The binder covers a largely helical surface of a bacterial carrier domain-containing protein, where a patch of hydrophobic side chains is bordered by serines and acidic residues.

Target sequence: METVIEQLKTIIADQLDANIERAEITREIPLLEDGLGLDSIMLVELISLVEETFHFQFDEDELDMAIFTNLDTLAAFVTAKQPLQTA

The starting design, an 83-residue minibinder: SPVQRAFLREVERLARRALIIFSLLGYERLVRLFKEFFRRALRTEEVKRMGRRATPGNVSRAARDAFVLILRGLRPEVERLNQ

In silico complex, binder last:
């Protein structure tokens, strides 16, 4: 079973066209200037890809920059939006 | 055309979300620049063609593709502003 973390790495490395190699992406590296270097435009692209991949939409009142601190914070938010399934 | 209206509504939804993100980052000049740029970009033949090719089954993806195109066109304008 592929984790949310691994799916997010695929989005960043393969789908953003940001010249970020998958090996550069760790759970705690900042997404923005102090880490991977995503700028505001790439962040908006990332948000769109996350919505498509995980089949939810960020509500406007849910948007908080804490969500986008690093891969762990983003993954936690995405996981919380996923429905719980027993079967 | 209902599909073209749905396409435009979805591109506009994505733009509103982008404005919120830019505002949260404190980039008020980028908010202003994006509003102006987005208006112009919606009228380009390339974006119009994407709307014409949209179908009921792919309108969300088509809108997202158009939005990404617009975002990538914004980058040179941001660099010019930072000179």
């Amino acid at each position: 079973m592929e984790t949310v973390i691994e799916q997010l790495k695929t989005i960043i490395a393969d789908q953003l066209d940001a010249n970020i190699e998958r090996a550069e992406i760790t759970r705690e590296i900042p997404l923005l200037e102090d880490g991977l270097g995503l700028d505001s435009i790439m962040l908006v692209e990332l948000i769109s890809l996350v919505e498509e991949t995980f089949h939810f939409q960020f509500d406007e009142d849910e948007l908080d920059m804490a969500i986008f601190t690093n891969l762990d914070t983003l993954a936690a938010f995405v996981t919380a939006k996923q429905p719980l399934q027993t079967a | 055309s209902p599909v073209q209206r749905a396409f435009l509504r979805e591109v506009e939804r994505l733009a509103r979300r982008a404005l919120i993100i830019f505002s949260l980052l404190g980039y008020e000049r980028l908010v202003r620049l994006f509003k102006e740029f987005f208006r112009r970009a919606l009228r380009t033949e390339e974006v119009k063609r994407m709307g014409r090719r949209a179908t009921p089954g792919n309108v969300s993806r088509a809108a997202r593709d158009a939005f990404v195109l617009i975002l990538r066109g914004l980058r040179p304008e941001v660099e010019r502003l930072n000179q």

The binder's first helix lies across the target's Leu43, Val44, Ile47, Leu63 and Met65, while its fourth helix meets Ile41 and Val44. Arginines on these two helices pair with the target's Asp39, Glu45, Glu51, Glu52 and Glu60. All structures and effects on binding described here are computed, not measured.

The first trial combines Leu25Met in the first helix with Arg64Thr in the fourth, and the pair is expected to enhance affinity greatly. Methionine rests against the target's Ser40 and Met65, as leucine does. Threonine stays against the target's Ser48 and Glu52 but gives up arginine's hydrogen bond and salt bridge there. Elsewhere, binder Arg17 leaves target Ile47 for Phe58, and binder Ser60 gains a hydrogen bond to target Glu52. Neither edit can be credited separately, and both enter the running best.

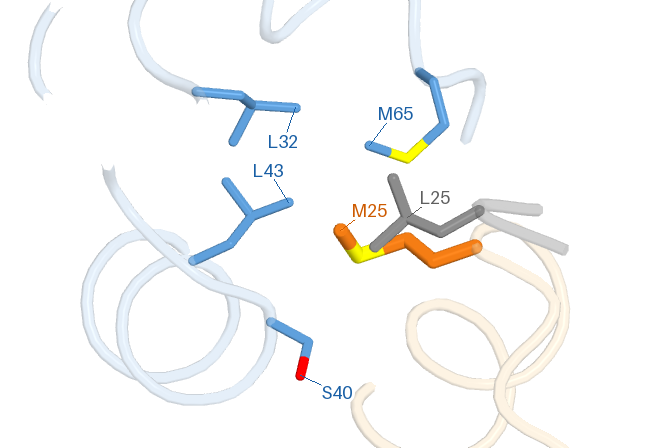
Leu25Met beside target Leu32, Ser40, Leu43 and Met65, with the old side chain gray, the new one orange and target residues blue. Dashes in these pictures mark polar contacts in a single prediction; the description keeps to bonds found in a majority of the models.

Arg13Pro, in the first helix, is expected to reduce affinity sharply. In the running best, arginine leans on the target's Gln57; with proline, the binder cannot be placed reliably. Proline lacks the amide hydrogen that a helix needs, so the likely cause is distortion of a helix that supplies much of the interface. Arg13 stays.

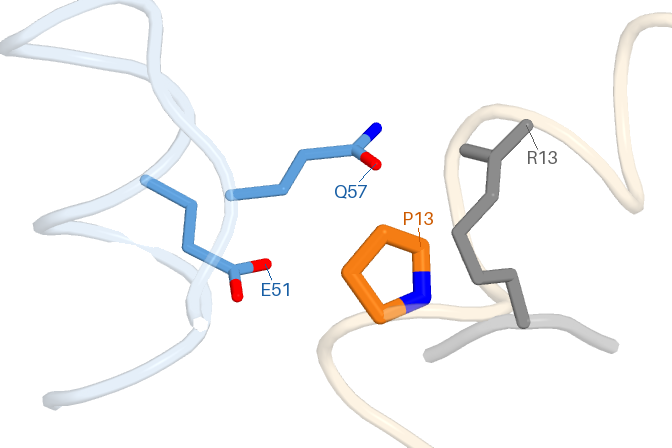
Arg13Pro laid onto the earlier design's pose, near target Glu51 and Gln57.

Affinity is also expected to fall with Leu24Ile, which is set aside. Both isomers contact the target's Leu63 and Met65, although a salt bridge between binder Arg61 and target Glu52 disappears. The local contacts do not explain the result, but isoleucine branches closer to the backbone and may suit this helical site less well.

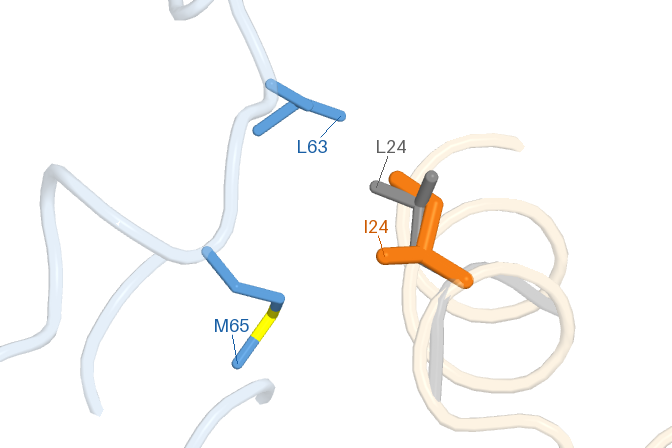
Leu24Ile beside target Leu63 and Met65.

In the loop after the first helix, Tyr27Glu is expected to enhance affinity. Tyrosine simply lies against the target's Ser40, whereas glutamate keeps that contact and adds a hydrogen bond. Binder Phe22 also comes to touch target Ile41. A carboxylate is a good hydrogen-bond acceptor for serine, which plausibly accounts for the gain, and the edit is carried forward.

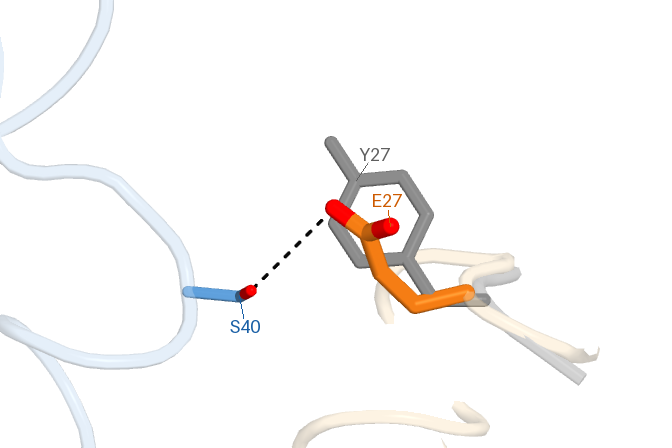
Tyr27Glu beside target Ser40.

Together, Ile21Arg and Met25Ile are expected to reduce affinity severely. In the running best, Ile21 sits among the target's Val44, Ile47 and Leu63, and Met25 meets Ser40 and Met65. The variant has no dependable bound arrangement. Burying a charge in the hydrophobic patch is a likely cause, although the branched residue at position 25 may contribute. Neither edit is kept.

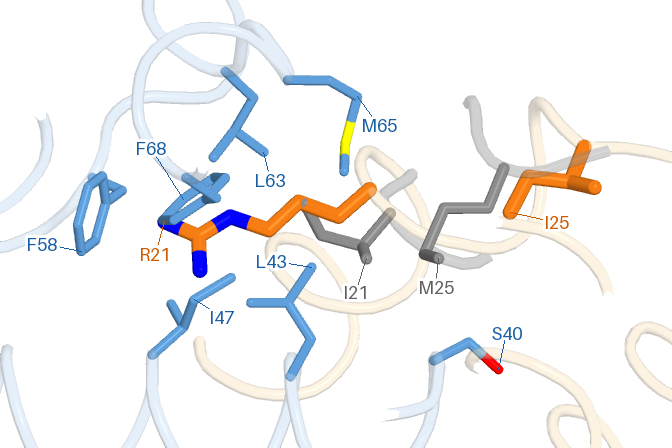
Ile21Arg and Met25Ile laid onto the earlier design's pose, among target residues including Ser40, Ile47, Leu63 and Met65.

Lys48Leu, in the binder's third helix, is expected to leave affinity about the same. Neither side chain makes lasting contact with the target, so the added hydrophobic surface presumably has nothing to bind. The running best retains lysine.

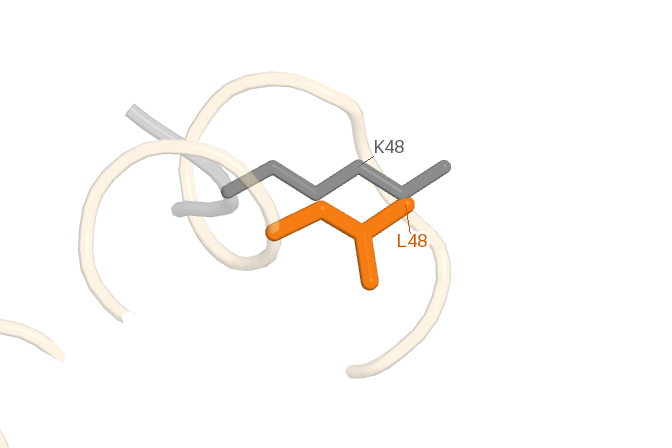
Lys48Leu on the binder, with no target residue near enough to draw.

The fourth-helix edit Leu71Glu is expected to reduce affinity. Leucine spans the target's Ile41, Val44 and Glu45. Glutamate keeps only the packing against Ile41 and brings its negative charge close to that of Glu45. Lost hydrophobic contact and repulsion probably outweigh the new contacts that binder Ile21 and Thr64 make with target Leu43 and Glu52, respectively. Leucine is retained.

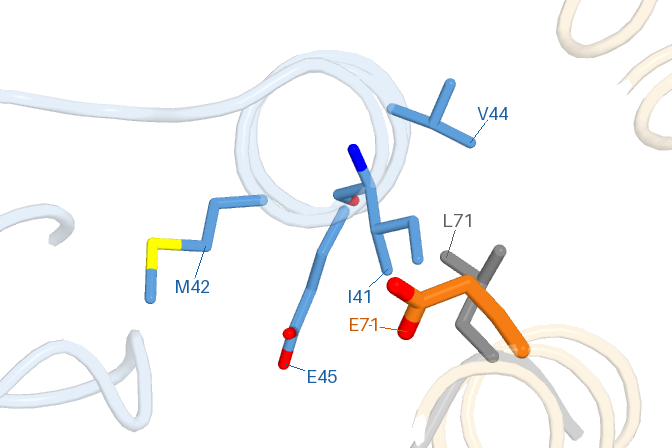
Leu71Glu beside target Ile41, Met42, Val44 and Glu45.

A large reduction in affinity is expected from Leu30Pro, which is discarded. Leucine only grazes the target's Ser40 and Ile41, and proline makes no persistent contact, so little direct interaction is lost. More probably, proline disturbs the second helix and the support it gives the binding face.

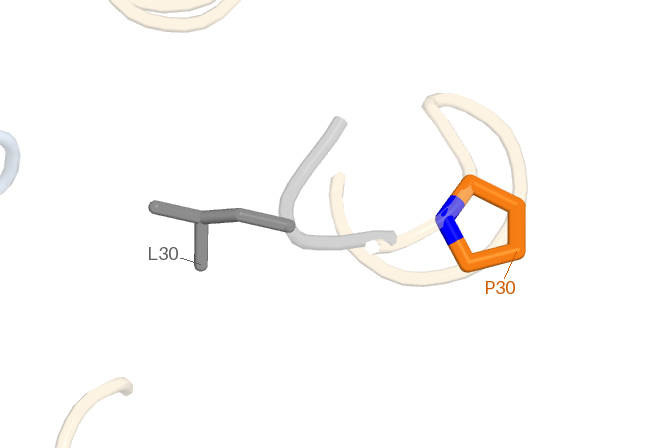
Leu30Pro, with the old binder laid onto the new pose and no target residue near enough to draw.

With Ser60Gly in the binder's fourth helix, predicted affinity is essentially unchanged. Serine forms a hydrogen bond to the target's Glu52, which glycine hardly reaches. That bond seems to be worth little, perhaps because water can satisfy the glutamate equally well. Serine remains in the running best.

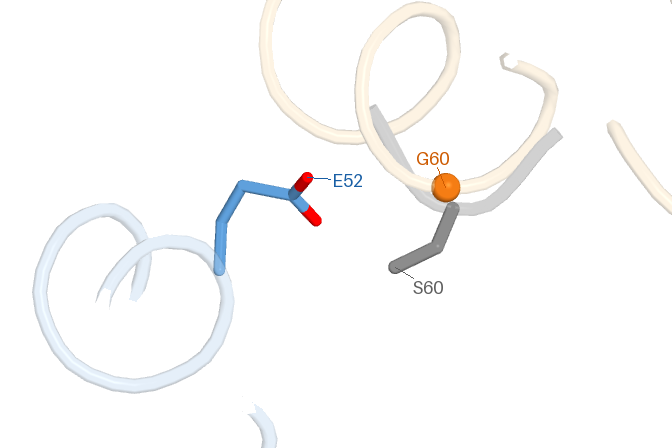
Ser60Gly beside target Glu52.

Back in the first helix, Arg17Thr is expected to enhance affinity. Here arginine contacts the target's Ile47, hydrogen-bonds to Ser48 and forms a salt bridge with Glu51; threonine exchanges all of these for contact with Leu63, which binder Ile21 relinquishes. Meanwhile, binder Glu10 and Arg13 gain hydrogen bonds to target Gln57, and binder Leu14 meets target Ser48. The shorter side chain may let the helix settle more favorably, repaying the lost salt bridge. Thr17 joins the running best.

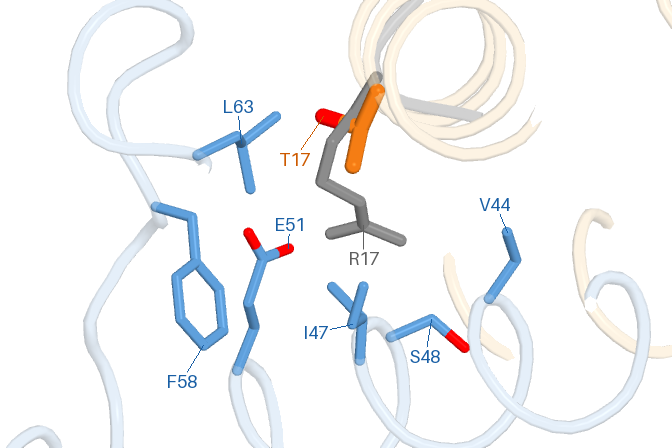
Arg17Thr among target Val44, Ile47, Ser48, Glu51, Phe58 and Leu63.

Pairing Phe67Trp with Arg72His is expected to make little difference to affinity. Either aromatic ring lies on the target's Val44. Histidine replaces arginine's salt bridge to target Glu45 with a hydrogen bond and loses its contacts with Gln15 and Asp17, while binder Arg75 gains contact with target Ile41. The edits may each be neutral or may offset one another, and neither is adopted.

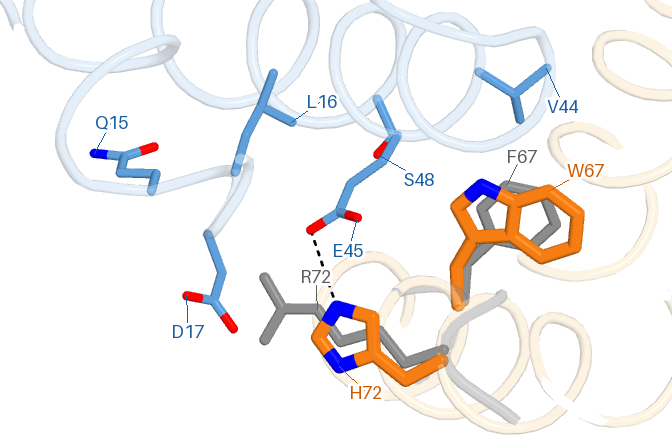
Phe67Trp and Arg72His near target residues including Gln15, Asp17, Val44 and Glu45.

Pro2Arg has no appreciable effect on predicted affinity and is not kept. At the start of the first helix, neither residue holds a contact with the target. Even against an acidic protein, extra positive charge appears to offer little without a partner nearby.

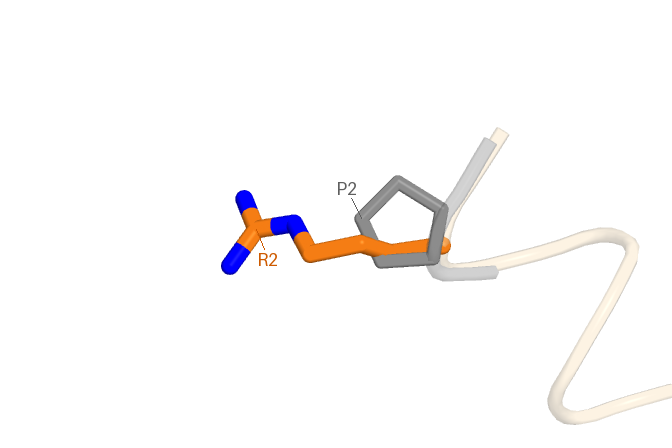
Pro2Arg, with no target residue near enough to draw.

Affinity is expected to hold steady with Arg75Gly. The arginine's salt bridge to the target's Asp39 is lost, and glycine merely brushes Ile41. An ion pair must repay the cost of stripping water from both charges, and this one may yield little net benefit. The running best keeps arginine.

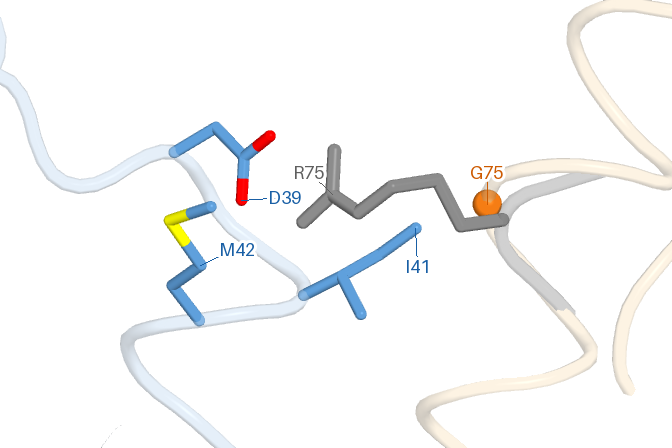
Arg75Gly beside target Asp39, Ile41 and Met42.

Phe22Trp is expected neither to enhance nor to reduce affinity noticeably. Both rings cover the target's Ser40, Ile41 and Val44, and tryptophan adds a hydrogen bond to the Ser40 backbone. Binder Ile21 and Met25 gain hydrophobic contacts, but binder Val68 and Leu71 lose touch with target Glu45 and Ile41, respectively. Gains along one helix may be canceled by losses along the other, and Phe22 stays.

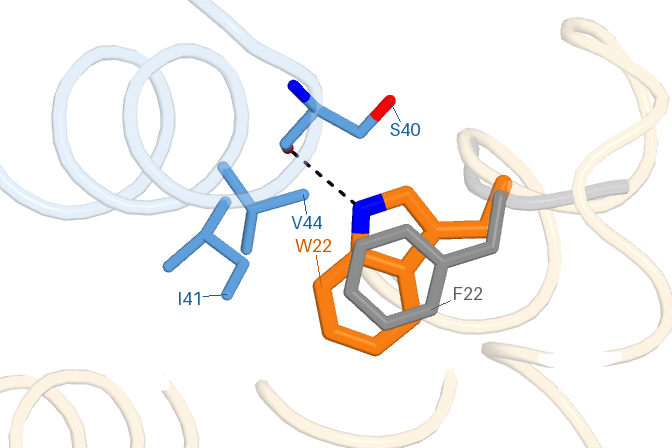
Phe22Trp beside target Ser40, Ile41 and Val44.

The combination of Arg16Lys and Leu74Arg is expected to reduce affinity greatly. Arg16 forms a salt bridge with the target's Glu60, which lysine scarcely contacts in this variant. Leu74 rests on the target's Ile41, whereas its replacement finds no stable partner. An ion pair and a hydrophobic contact thus vanish together, and this trial alone cannot apportion the loss. Both edits are dropped.

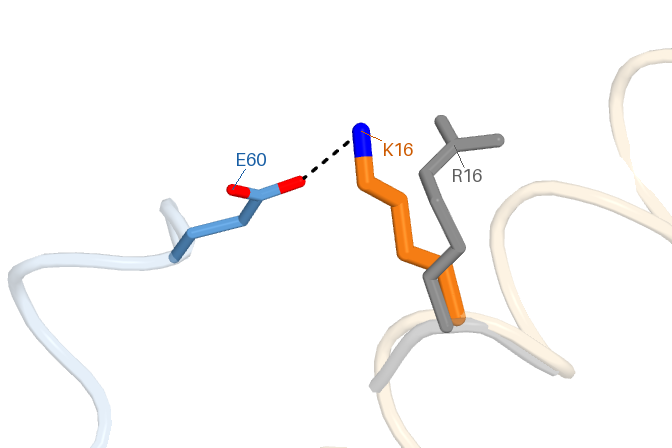
Arg16Lys, one edit of the pair, beside target Glu60.

Met25Phe with Gly51Met leaves expected affinity much as it is. Phenylalanine keeps methionine's contacts with the target's Ser40 and Met65 and extends to Leu32, Asp39 and Leu43, while binder position 51 stays out of the interface. Binder Thr17 and Ile21 gain contacts, but Leu24 and Glu27 no longer pack against target Leu63 and Ser40, respectively. The larger ring may redistribute packing more than improve it, and the pair is not carried forward.

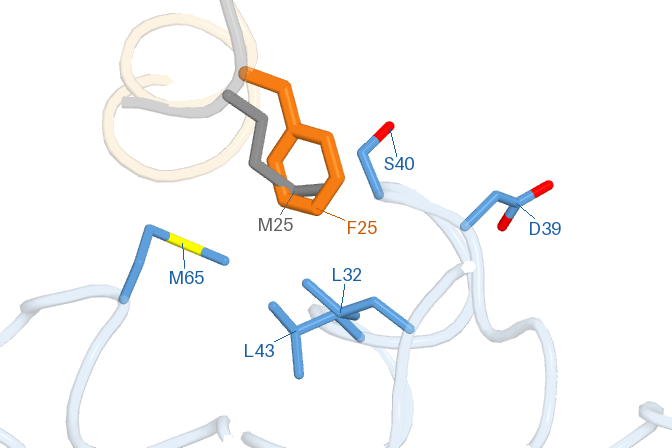
Met25Phe among target Leu32, Asp39, Ser40, Leu43 and Met65.

On its own, Arg16Lys is expected to preserve affinity. Lysine here lies against the target's Glu60 and maintains the salt bridge, so either positive side chain seems to serve. This points to Leu74Arg as the likely source of the earlier pair's large loss, although the two edits could also interact. The running best keeps Arg16.

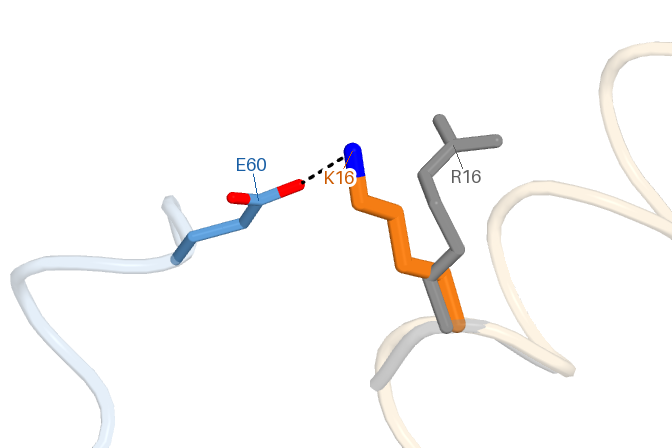
Arg16Lys beside target Glu60.

Little change in affinity is expected from Leu14Lys. Leucine's contact with the target's Ser48 gives way to a salt bridge with Glu51, while binder Glu10 and Arg13 lose their hydrogen bonds to target Gln57. The exchange appears roughly even, and leucine is retained.

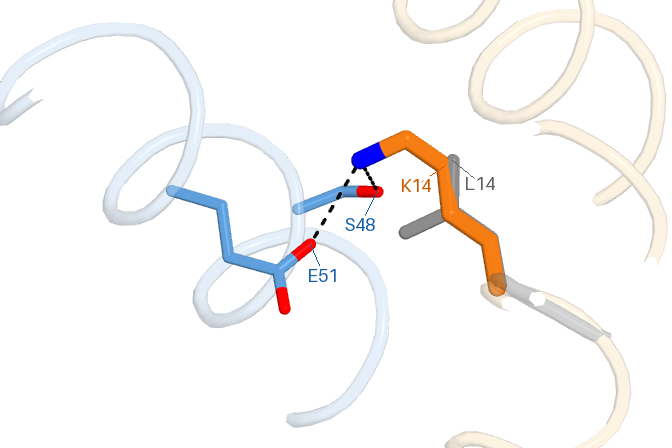
Leu14Lys beside target Ser48 and Glu51.

The best design overall carries Arg17Thr, Leu25Met, Tyr27Glu and Arg64Thr. Its interface is predicted with confidence, and its affinity is expected to be far higher than that of the starting design.

Final sequence: SPVQRAFLREVERLARTALIIFSLMGEERLVRLFKEFFRRALRTEEVKRMGRRATPGNVSRAATDAFVLILRGLRPEVERLNQ

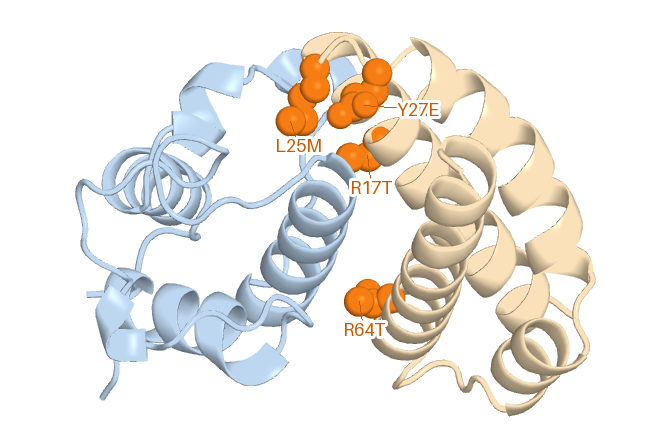
The whole final complex, with the target pale blue, the binder pale orange and side chains that differ from the start as orange spheres.

For this target, the predictions favor two intact helices that present nonpolar side chains to the hydrophobic patch. On the binder's first helix, Ile21, Phe22, Leu24 and Met25 cover the surface that runs from target Ser40 and Val44 to Leu63 and Met65. On the fourth, Phe67, Leu71 and Leu74 cover target Ile41 and Val44. Leucine is preferred to isoleucine at binder position 24, and larger aromatic residues at 22, 25 and 67 bring no evident advantage in the variants tried.

Around that core, the predictions favor threonine over arginine at binder position 17, a glutamate at 27 to hydrogen-bond with target Ser40, and Thr64 in company with Met25. Either arginine or lysine at 16 can pair with target Glu60, while the polar contacts of binder Ser60 and Arg75 appear individually dispensable. The changes to avoid are proline within the helices, as at 13 and 30, and charge facing the hydrophobic patch, as at 71 and probably at 21 and 74.